# Nanobody substitutions against an HTH psq-type domain-containing protein

The target is an HTH psq-type domain-containing protein from Stappiaceae.

Target sequence: MSPPSAPFAPPAHIAPYVEVLGEALAIRFFLAFGGSELYLPRRPDRSMVVELTGPDKAAMLAEHLGPGIVRVPIPKPWLAAVLEREGKSKAAIARLLHVDQTTVRRWAARARDRTQLSLFDT

Starting nanobody, numbered sequentially along the chain: EVQLVESGGGLVQPGGSLTLSCAASGFTFDDNLLAWYRQAPGKKRELVAAIILDFPLDYMDSVKGRFTISRDNAKNSVYLQMNSLRAEDTAVYYCARFKPLGGGKLSWGQGTLVTVSS

Predicted complex (target, then binder):
Amino acid sequence: MSPPSAPFAPPAHIAPYVEVLGEALAIRFFLAFGGSELYLPRRPDRSMVVELTGPDKAAMLAEHLGPGIVRVPIPKPWLAAVLEREGKSKAAIARLLHVDQTTVRRWAARARDRTQLSLFDT
Amino acid sequence: EVQLVESGGGLVQPGGSLTLSCAASGFTFDDNLLAWYRQAPGKKRELVAAIILDFPLDYMDSVKGRFTISRDNAKNSVYLQMNSLRAEDTAVYYCARFKPLGGGKLSWGQGTLVTVSS
Repeated sequence: MSPPSAPFAPPAHIAPYVEVLGEALAIRFFLAFGGSELYLPRRPDRSMVVELTGPDKAAMLAEHLGPGIVRVPIPKPWLAAVLEREGKSKAAIARLLHVDQTTVRRWAARARDRTQLSLFDT
Repeated sequence: EVQLVESGGGLVQPGGSLTLSCAASGFTFDDNLLAWYRQAPGKKRELVAAIILDFPLDYMDSVKGRFTISRDNAKNSVYLQMNSLRAEDTAVYYCARFKPLGGGKLSWGQGTLVTVSS
């Protein structure tokens, strides 16, 4: 069963990040830290994570993901979908996410197939 | 080298408005993850608003509905429109930039002082 028709539903492996941070901050978090290994202390300090999220949300991440080292995912198809919803060009998205435009077009085609043509959308 | 230069701070009465500007250089246009932070005397620096490209990503709760982050790509500039200012908004405001997928390091400007007082 595919996820709900909304193109912005996060994949399961990143859902905890989106639940803790909210969509807007999660986008920044993945763009800043995606692919990095981060130490998430039980009590946050003056780390780069705290600078981005604030201490409360950094602590909540540690609670949900477990304190210790995590590898932050890079949910590029989801990021591309959200950025395109905001009207960003596929070229800008490709450059931002370090992929070619063919890849962005392929992600957009998959998303279009799931959400149906605009004639059937509300 | 990344440079961020803030301007537009000053003295304003409660209920007033200011527009802060941040002129950016030293990175490509489409790499802009930009944010405004503020630091009140004796307090920790805190995130106020953030924007990627033209998409505002976050506002701190106390400024939602009063502040708007925006950008002008032709001028390589980011703005913070501050309306309905309150004494609690008094702070040095800093422009900051993240390189996308760059390990989370921020580059900072020197700051511009906003004072909200009768």

All structures and binding effects here are computed rather than measured, so they may be mistaken.

## 1. F55M and G104D

The mutant carrying F55M and G104D scores below the starting sequence, which remains the parent. In the parent, Phe55 in CDR2 rests against target Glu86, and Gly104 in CDR3 forms a backbone hydrogen bond with target Ala32. The mutant cannot be placed reliably, so the cause is unclear.

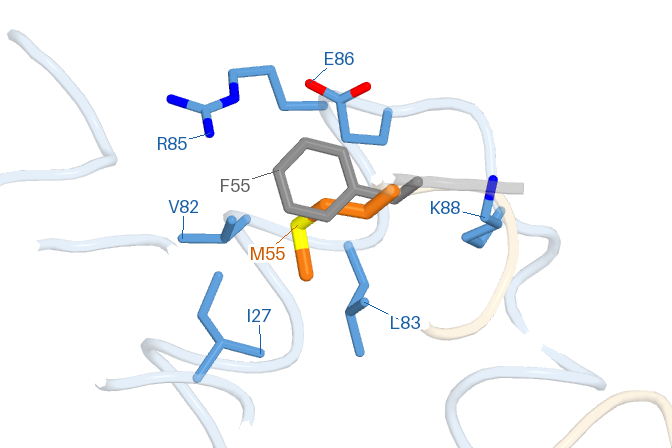
F55M overlaid on the parent's pose near target Glu86 and Lys88, with the old side chain gray, the new orange and target residues blue. Only one of the repeated predictions is pictured each time, with dashes for its possible hydrogen bonds; the description keeps to bonds found in a majority of the models.

## 2. D54T and F55L

With D54T and F55L, predicted binding is about unchanged, and the parent sequence stays. Thr54, like the aspartate before it, only grazes target Lys88. Leu55 keeps the contact with target Glu86 and adds Lys88, suggesting that an aromatic ring is unnecessary here.

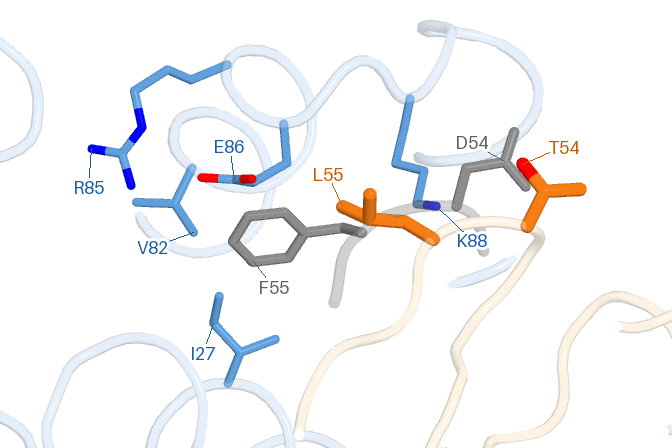
D54T and F55L beside target Glu86 and Lys88.

## 3. I52M

I52M is predicted to bind worse and is dropped. Ile52 in CDR2 sits against target Leu31 and Leu96. Flexible methionine may fit these leucines less snugly than branched isoleucine, though no dependable model of the mutant complex is available to show it.

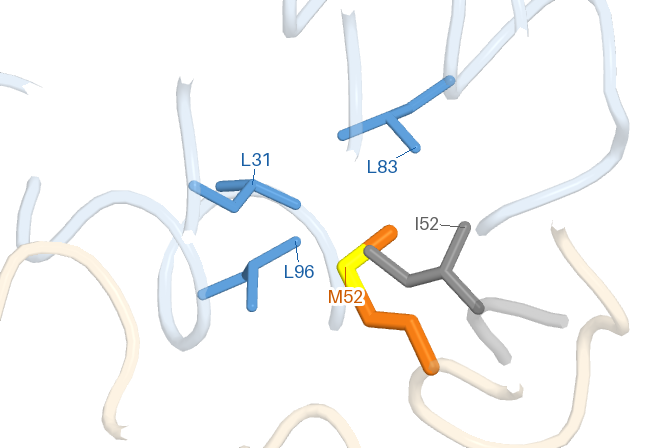
I52M among target Leu31, Leu83 and Leu96.

## 4. A50L and F55L

Together, A50L and F55L score above the parent sequence and are carried forward. Position 50 still touches target Arg28, Leu55 adds target Lys88, and framework Arg45 gains a salt bridge to target Glu51. These additions may help, but neither substitution can be credited alone.

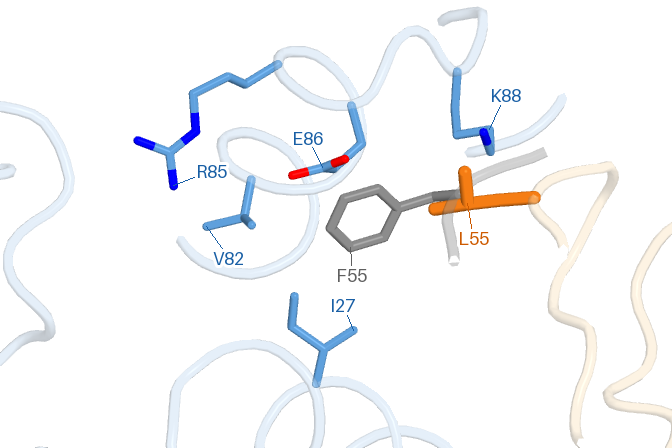
F55L near target Glu86 and Lys88.

## 5. L101F

The CDR3 substitution L101F is predicted to bind better and is kept. Leucine contacts target Leu31 and Ile74, with a backbone hydrogen bond to Leu31. Phenylalanine preserves these and also reaches target Phe30, Gly34, Lys76, Leu79 and Leu97. The ring probably fills a largely hydrophobic pocket, outweighing contacts lost by binder Leu55 and Pro100.

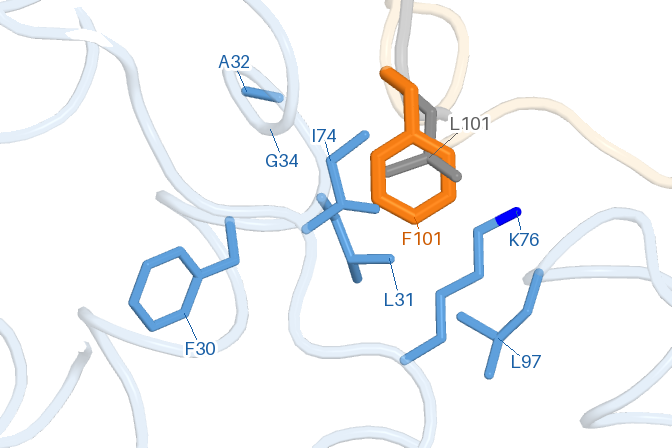
L101F with target Phe30, Leu31, Ile74, Lys76 and Leu97.

## 6. L33I

L33I, in CDR1, scores above the parent sequence and is retained. Both isomers touch target Leu31, so that contact does not explain the gain. The effect may be indirect: binder Phe98 now meets Leu31 and Leu55 regains target Glu86, although binder Leu57 leaves target Arg28.

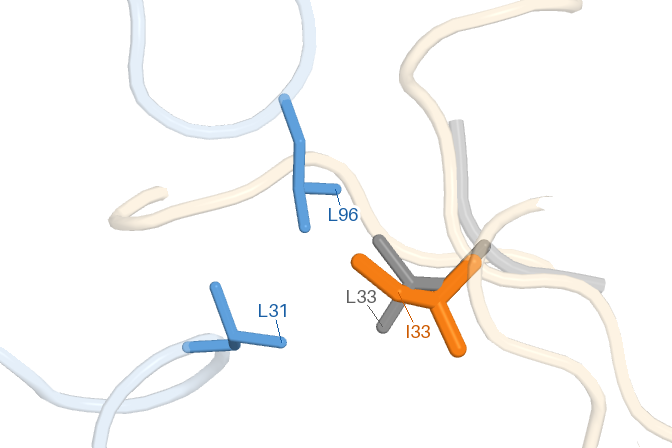
L33I beside target Leu31 and Leu96.

## 7. L50A and F98V

Combining L50A with F98V gives a mutant predicted to bind better, and it becomes the parent sequence. The restored Ala50 still touches target Arg28. In CDR3, Val98 keeps target Ala32 but loses Leu31 and Leu52, and the binder's Arg45 salt bridge disappears. Binder Asp58 gains target Ala24, but the contacts offer no clear explanation.

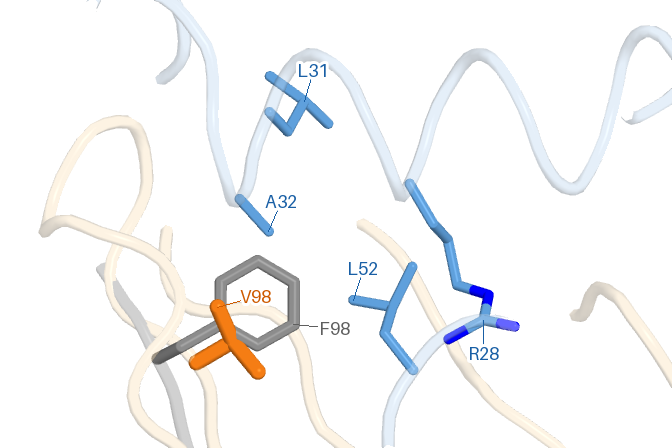
F98V facing target Leu31, Ala32 and Leu52.

## 8. L53D and G103F

L53D with G103F scores far below the parent sequence, and both are discarded. Asp53 forms a salt bridge with target Lys88 but gives up leucine's packing against Lys88, Ala92 and Leu96. Phe103 retains glycine's backbone hydrogen bond to target Ala32. Lost hydrophobic contact, strain in CDR3 or both could be responsible.

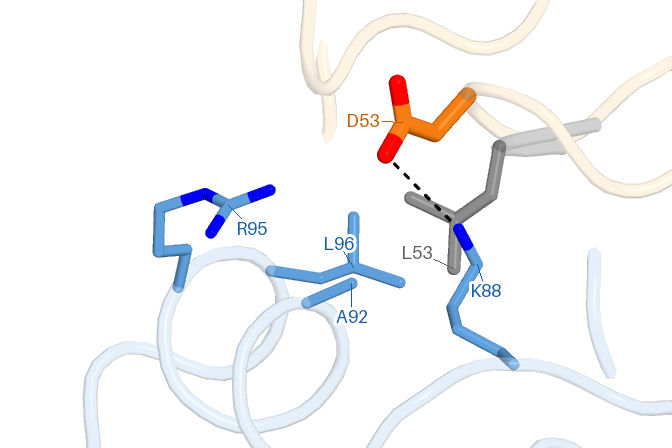
L53D near target Lys88, Ala92 and Leu96.

## 9. I52L

The I52L mutant is predicted to bind worse, so isoleucine stays. Leucine holds target Leu31 and Leu96 but loses Arg28, while the neighboring binder Leu53 loses target Ala92. As the isomers have similar size and hydrophobicity, the position of the branch probably matters.

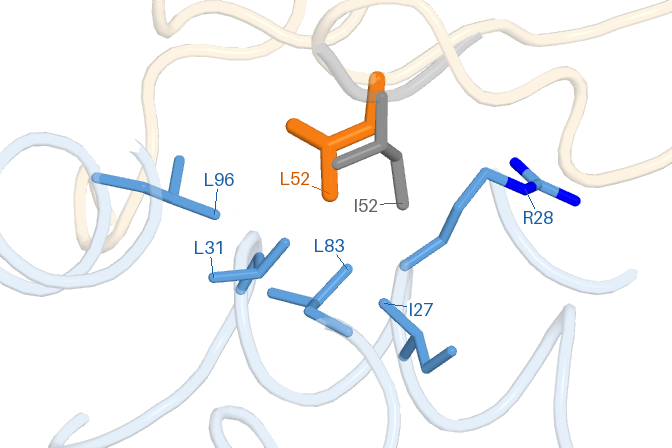
I52L with target Arg28, Leu31 and Leu96.

## 10. D58N and V98F

D58N and V98F jointly score above the parent sequence and are adopted. In CDR2, Asn58 replaces a salt bridge to target Arg28 with a hydrogen bond and shifts from target Ala24 to Leu25. The returning Phe98 spans target Arg28, Leu31, Ala32 and Leu52, and binder Arg45 regains its salt bridge. Broader packing may contribute, but the two effects cannot be separated.

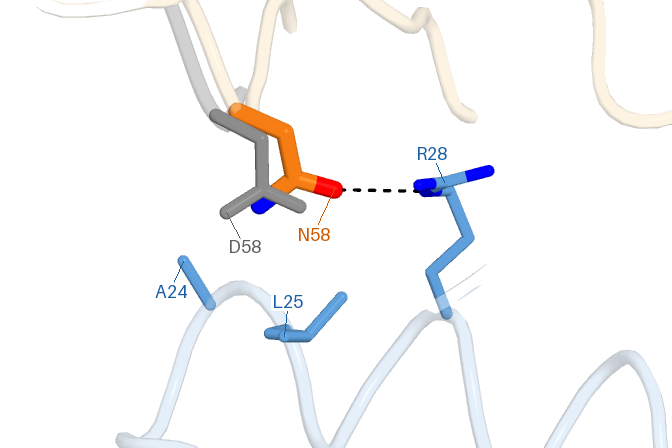
D58N beside target Ala24, Leu25 and Arg28.

## 11. I52E and L53V

Predicted binding is far worse with I52E and L53V, and neither is kept. The parent's Ile52 contacts target Ile27, Arg28, Leu31 and Leu96, while its Leu53 covers Lys88, Ala92 and Leu96. The mutant's placement is uncertain. Burying a charge among mostly nonpolar groups is plausibly costly, and the shorter valine may add to the loss.

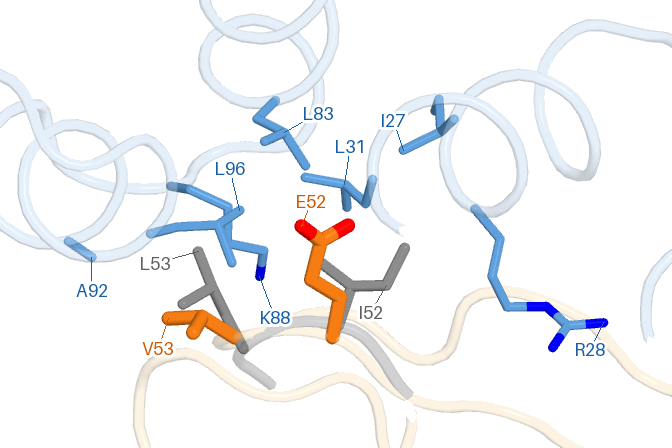
I52E and L53V overlaid on the parent's pose near target Ile27, Leu31, Lys88 and Leu96.

## 12. I52W

I52W scores far below the parent sequence and is rejected. Tryptophan keeps target Ile27 and Leu31 and reaches Leu83, but loses Arg28 and Leu96. Binder Arg45, Leu53 and Asp54 also lose contacts, suggesting that the bulky ring disturbs the surrounding fit.

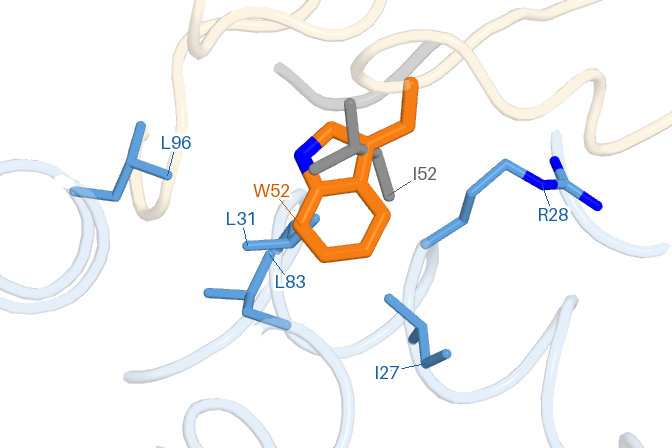
I52W among target Ile27, Leu31, Leu83 and Leu96.

## 13. N58E and F101G

A mutant with N58E and F101G is predicted to bind far worse and is set aside. Glu58 loses the hydrogen bond to target Arg28 and only skims the surface. Gly101 keeps the backbone bond to target Leu31 but none of the ring's packing. Emptying that pocket is a likely cost, though it is not tested alone.

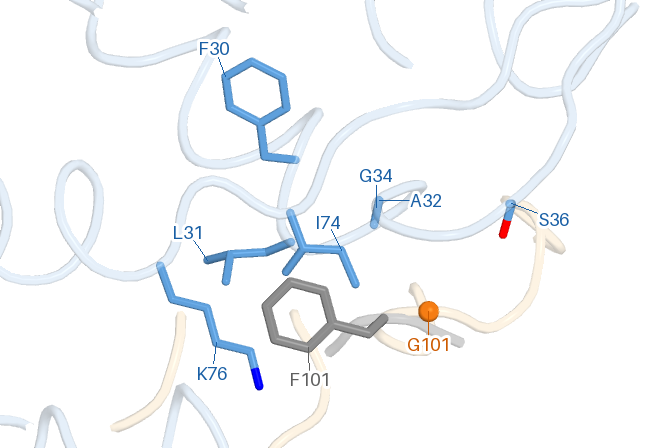
F101G with target Leu31, Gly34, Ile74 and Lys76.

## 14. I33V

I33V scores about level with the parent sequence, which keeps Ile33. Valine stays against target Arg28 but no longer reaches Leu31, and binder Pro100 loses target His98. A slightly smaller beta-branched side chain appears to be tolerated.

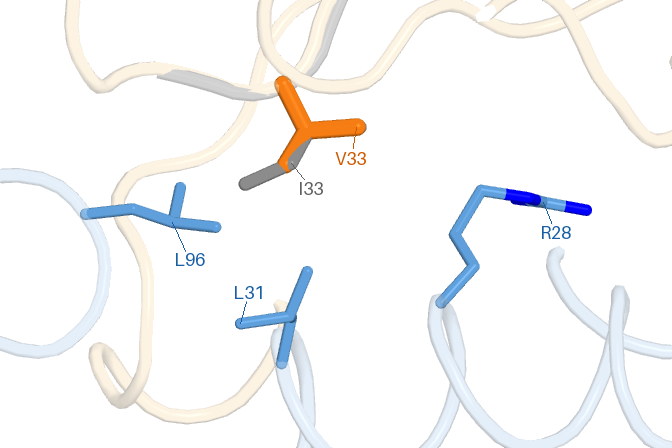
I33V near target Arg28 and Leu31.

## 15. D31H and L57Y

Pairing D31H with L57Y puts the mutant far below the parent sequence, which stands. In CDR1, position 31 trades a hydrogen bond with target His98 for one with Arg95. Tyr57 presses against target Ala24, which leucine only brushes. Binder Arg45, Asp54 and Pro100 lose contacts, so the local gains may come at the expense of the wider fit.

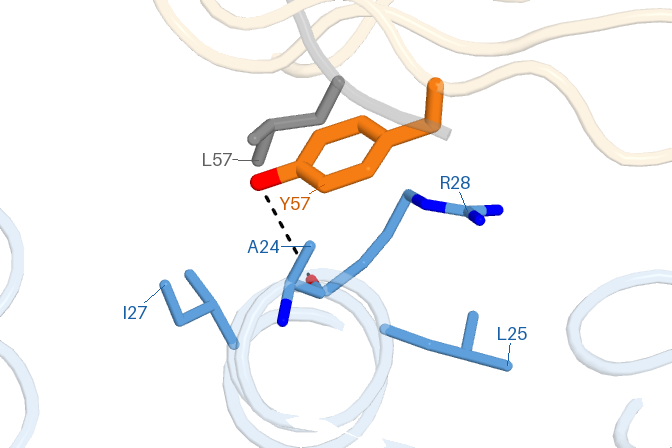
L57Y beside target Ala24 and Arg28.

## 16. P100N and G103A

The CDR3 pair P100N and G103A is predicted to bind far worse and is dropped. Asn100 exchanges proline's contact with target His98 for a hydrogen bond to the backbone of target Leu96. Ala103 still bonds to target Ala32. Proline restricts the backbone and glycine permits unusual angles, so either replacement could unsettle the loop.

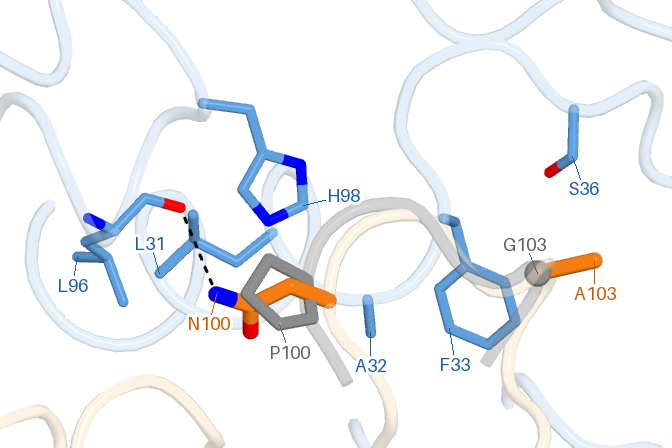
P100N and G103A near target Ala32, Leu96 and His98.

## 17. L55Y and G103S

With L55Y and G103S, the mutant scores far below the parent sequence and is not retained. Tyr55 adds a hydrogen bond to target Glu86, but Ser103 loses the backbone bond to target Ala32. Phenylalanine, alanine and serine at 103 all accompany large losses, suggesting a need for glycine, although each comes with a second substitution.

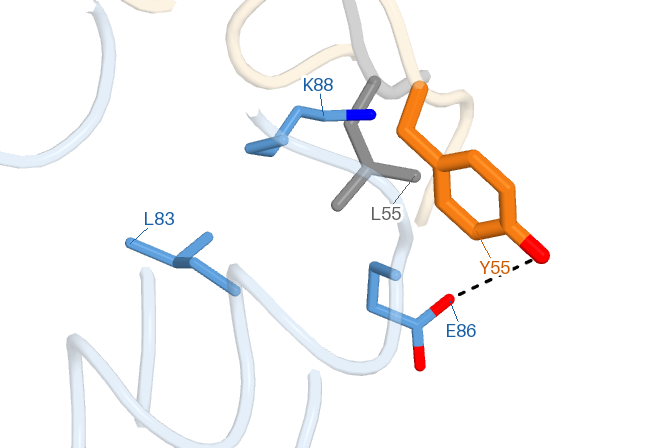
L55Y with target Leu83, Glu86 and Lys88.

## 18. F98S

F98S is predicted to bind worse, so phenylalanine remains. Its ring lies against target Arg28, Leu31, Ala32 and Leu52, whereas serine makes no lasting contact. Since valine appears here in an improved mutant, nonpolar contact may matter more than the ring itself.

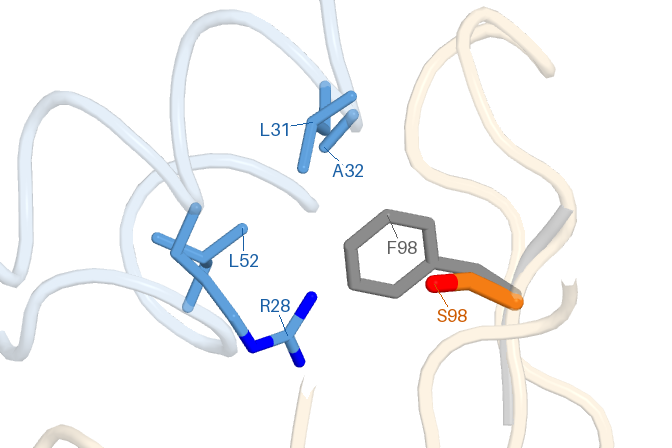
F98S facing target Arg28, Leu31, Ala32 and Leu52.

## What the predictions favor

The best design is mutant 10, predicted to bind far better than the start, with a confidently modelled interface. Its net substitutions are L33I, F55L, D58N and L101F.

Final sequence: EVQLVESGGGLVQPGGSLTLSCAASGFTFDDNILAWYRQAPGKKRELVAAIILDLPLNYMDSVKGRFTISRDNAKNSVYLQMNSLRAEDTAVYYCARFKPFGGGKLSWGQGTLVTVSS

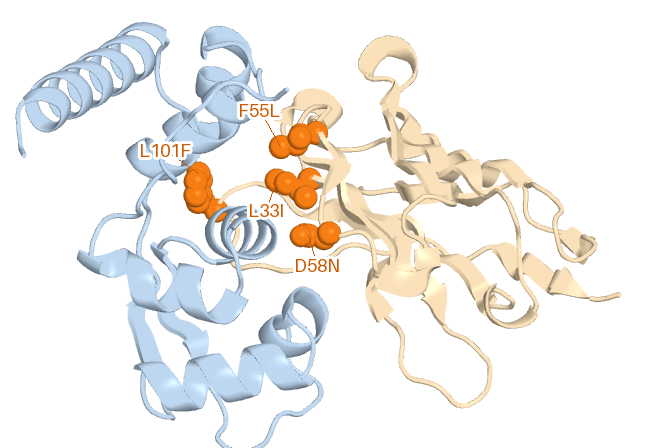
The final complex, with the target pale blue, the binder pale orange and side chains that differ from the start as orange spheres.

The predictions favor closely fitted hydrophobic side chains around target Leu31. Single substitutions support phenylalanine at binder position 101, isoleucine at 52, isoleucine or valine at 33, and phenylalanine over serine at 98. Paired substitutions give weaker support to leucines at 53 and 55 near target Lys88, and to Asn58 bonding with target Arg28. Polar contacts complete the modelled interface, with binder Asp31 meeting target His98, Asp54 meeting Lys88, and framework Tyr37 and Arg45 meeting Glu51.

The same predictions argue against reshaping or enlarging binder Ile52 and, less directly, against acidic residues at 52 or 53 and replacement of Pro100, Gly103 or Gly104. An added hydrogen bond or salt bridge is no assurance of better predicted binding when packing or loop shape changes with it.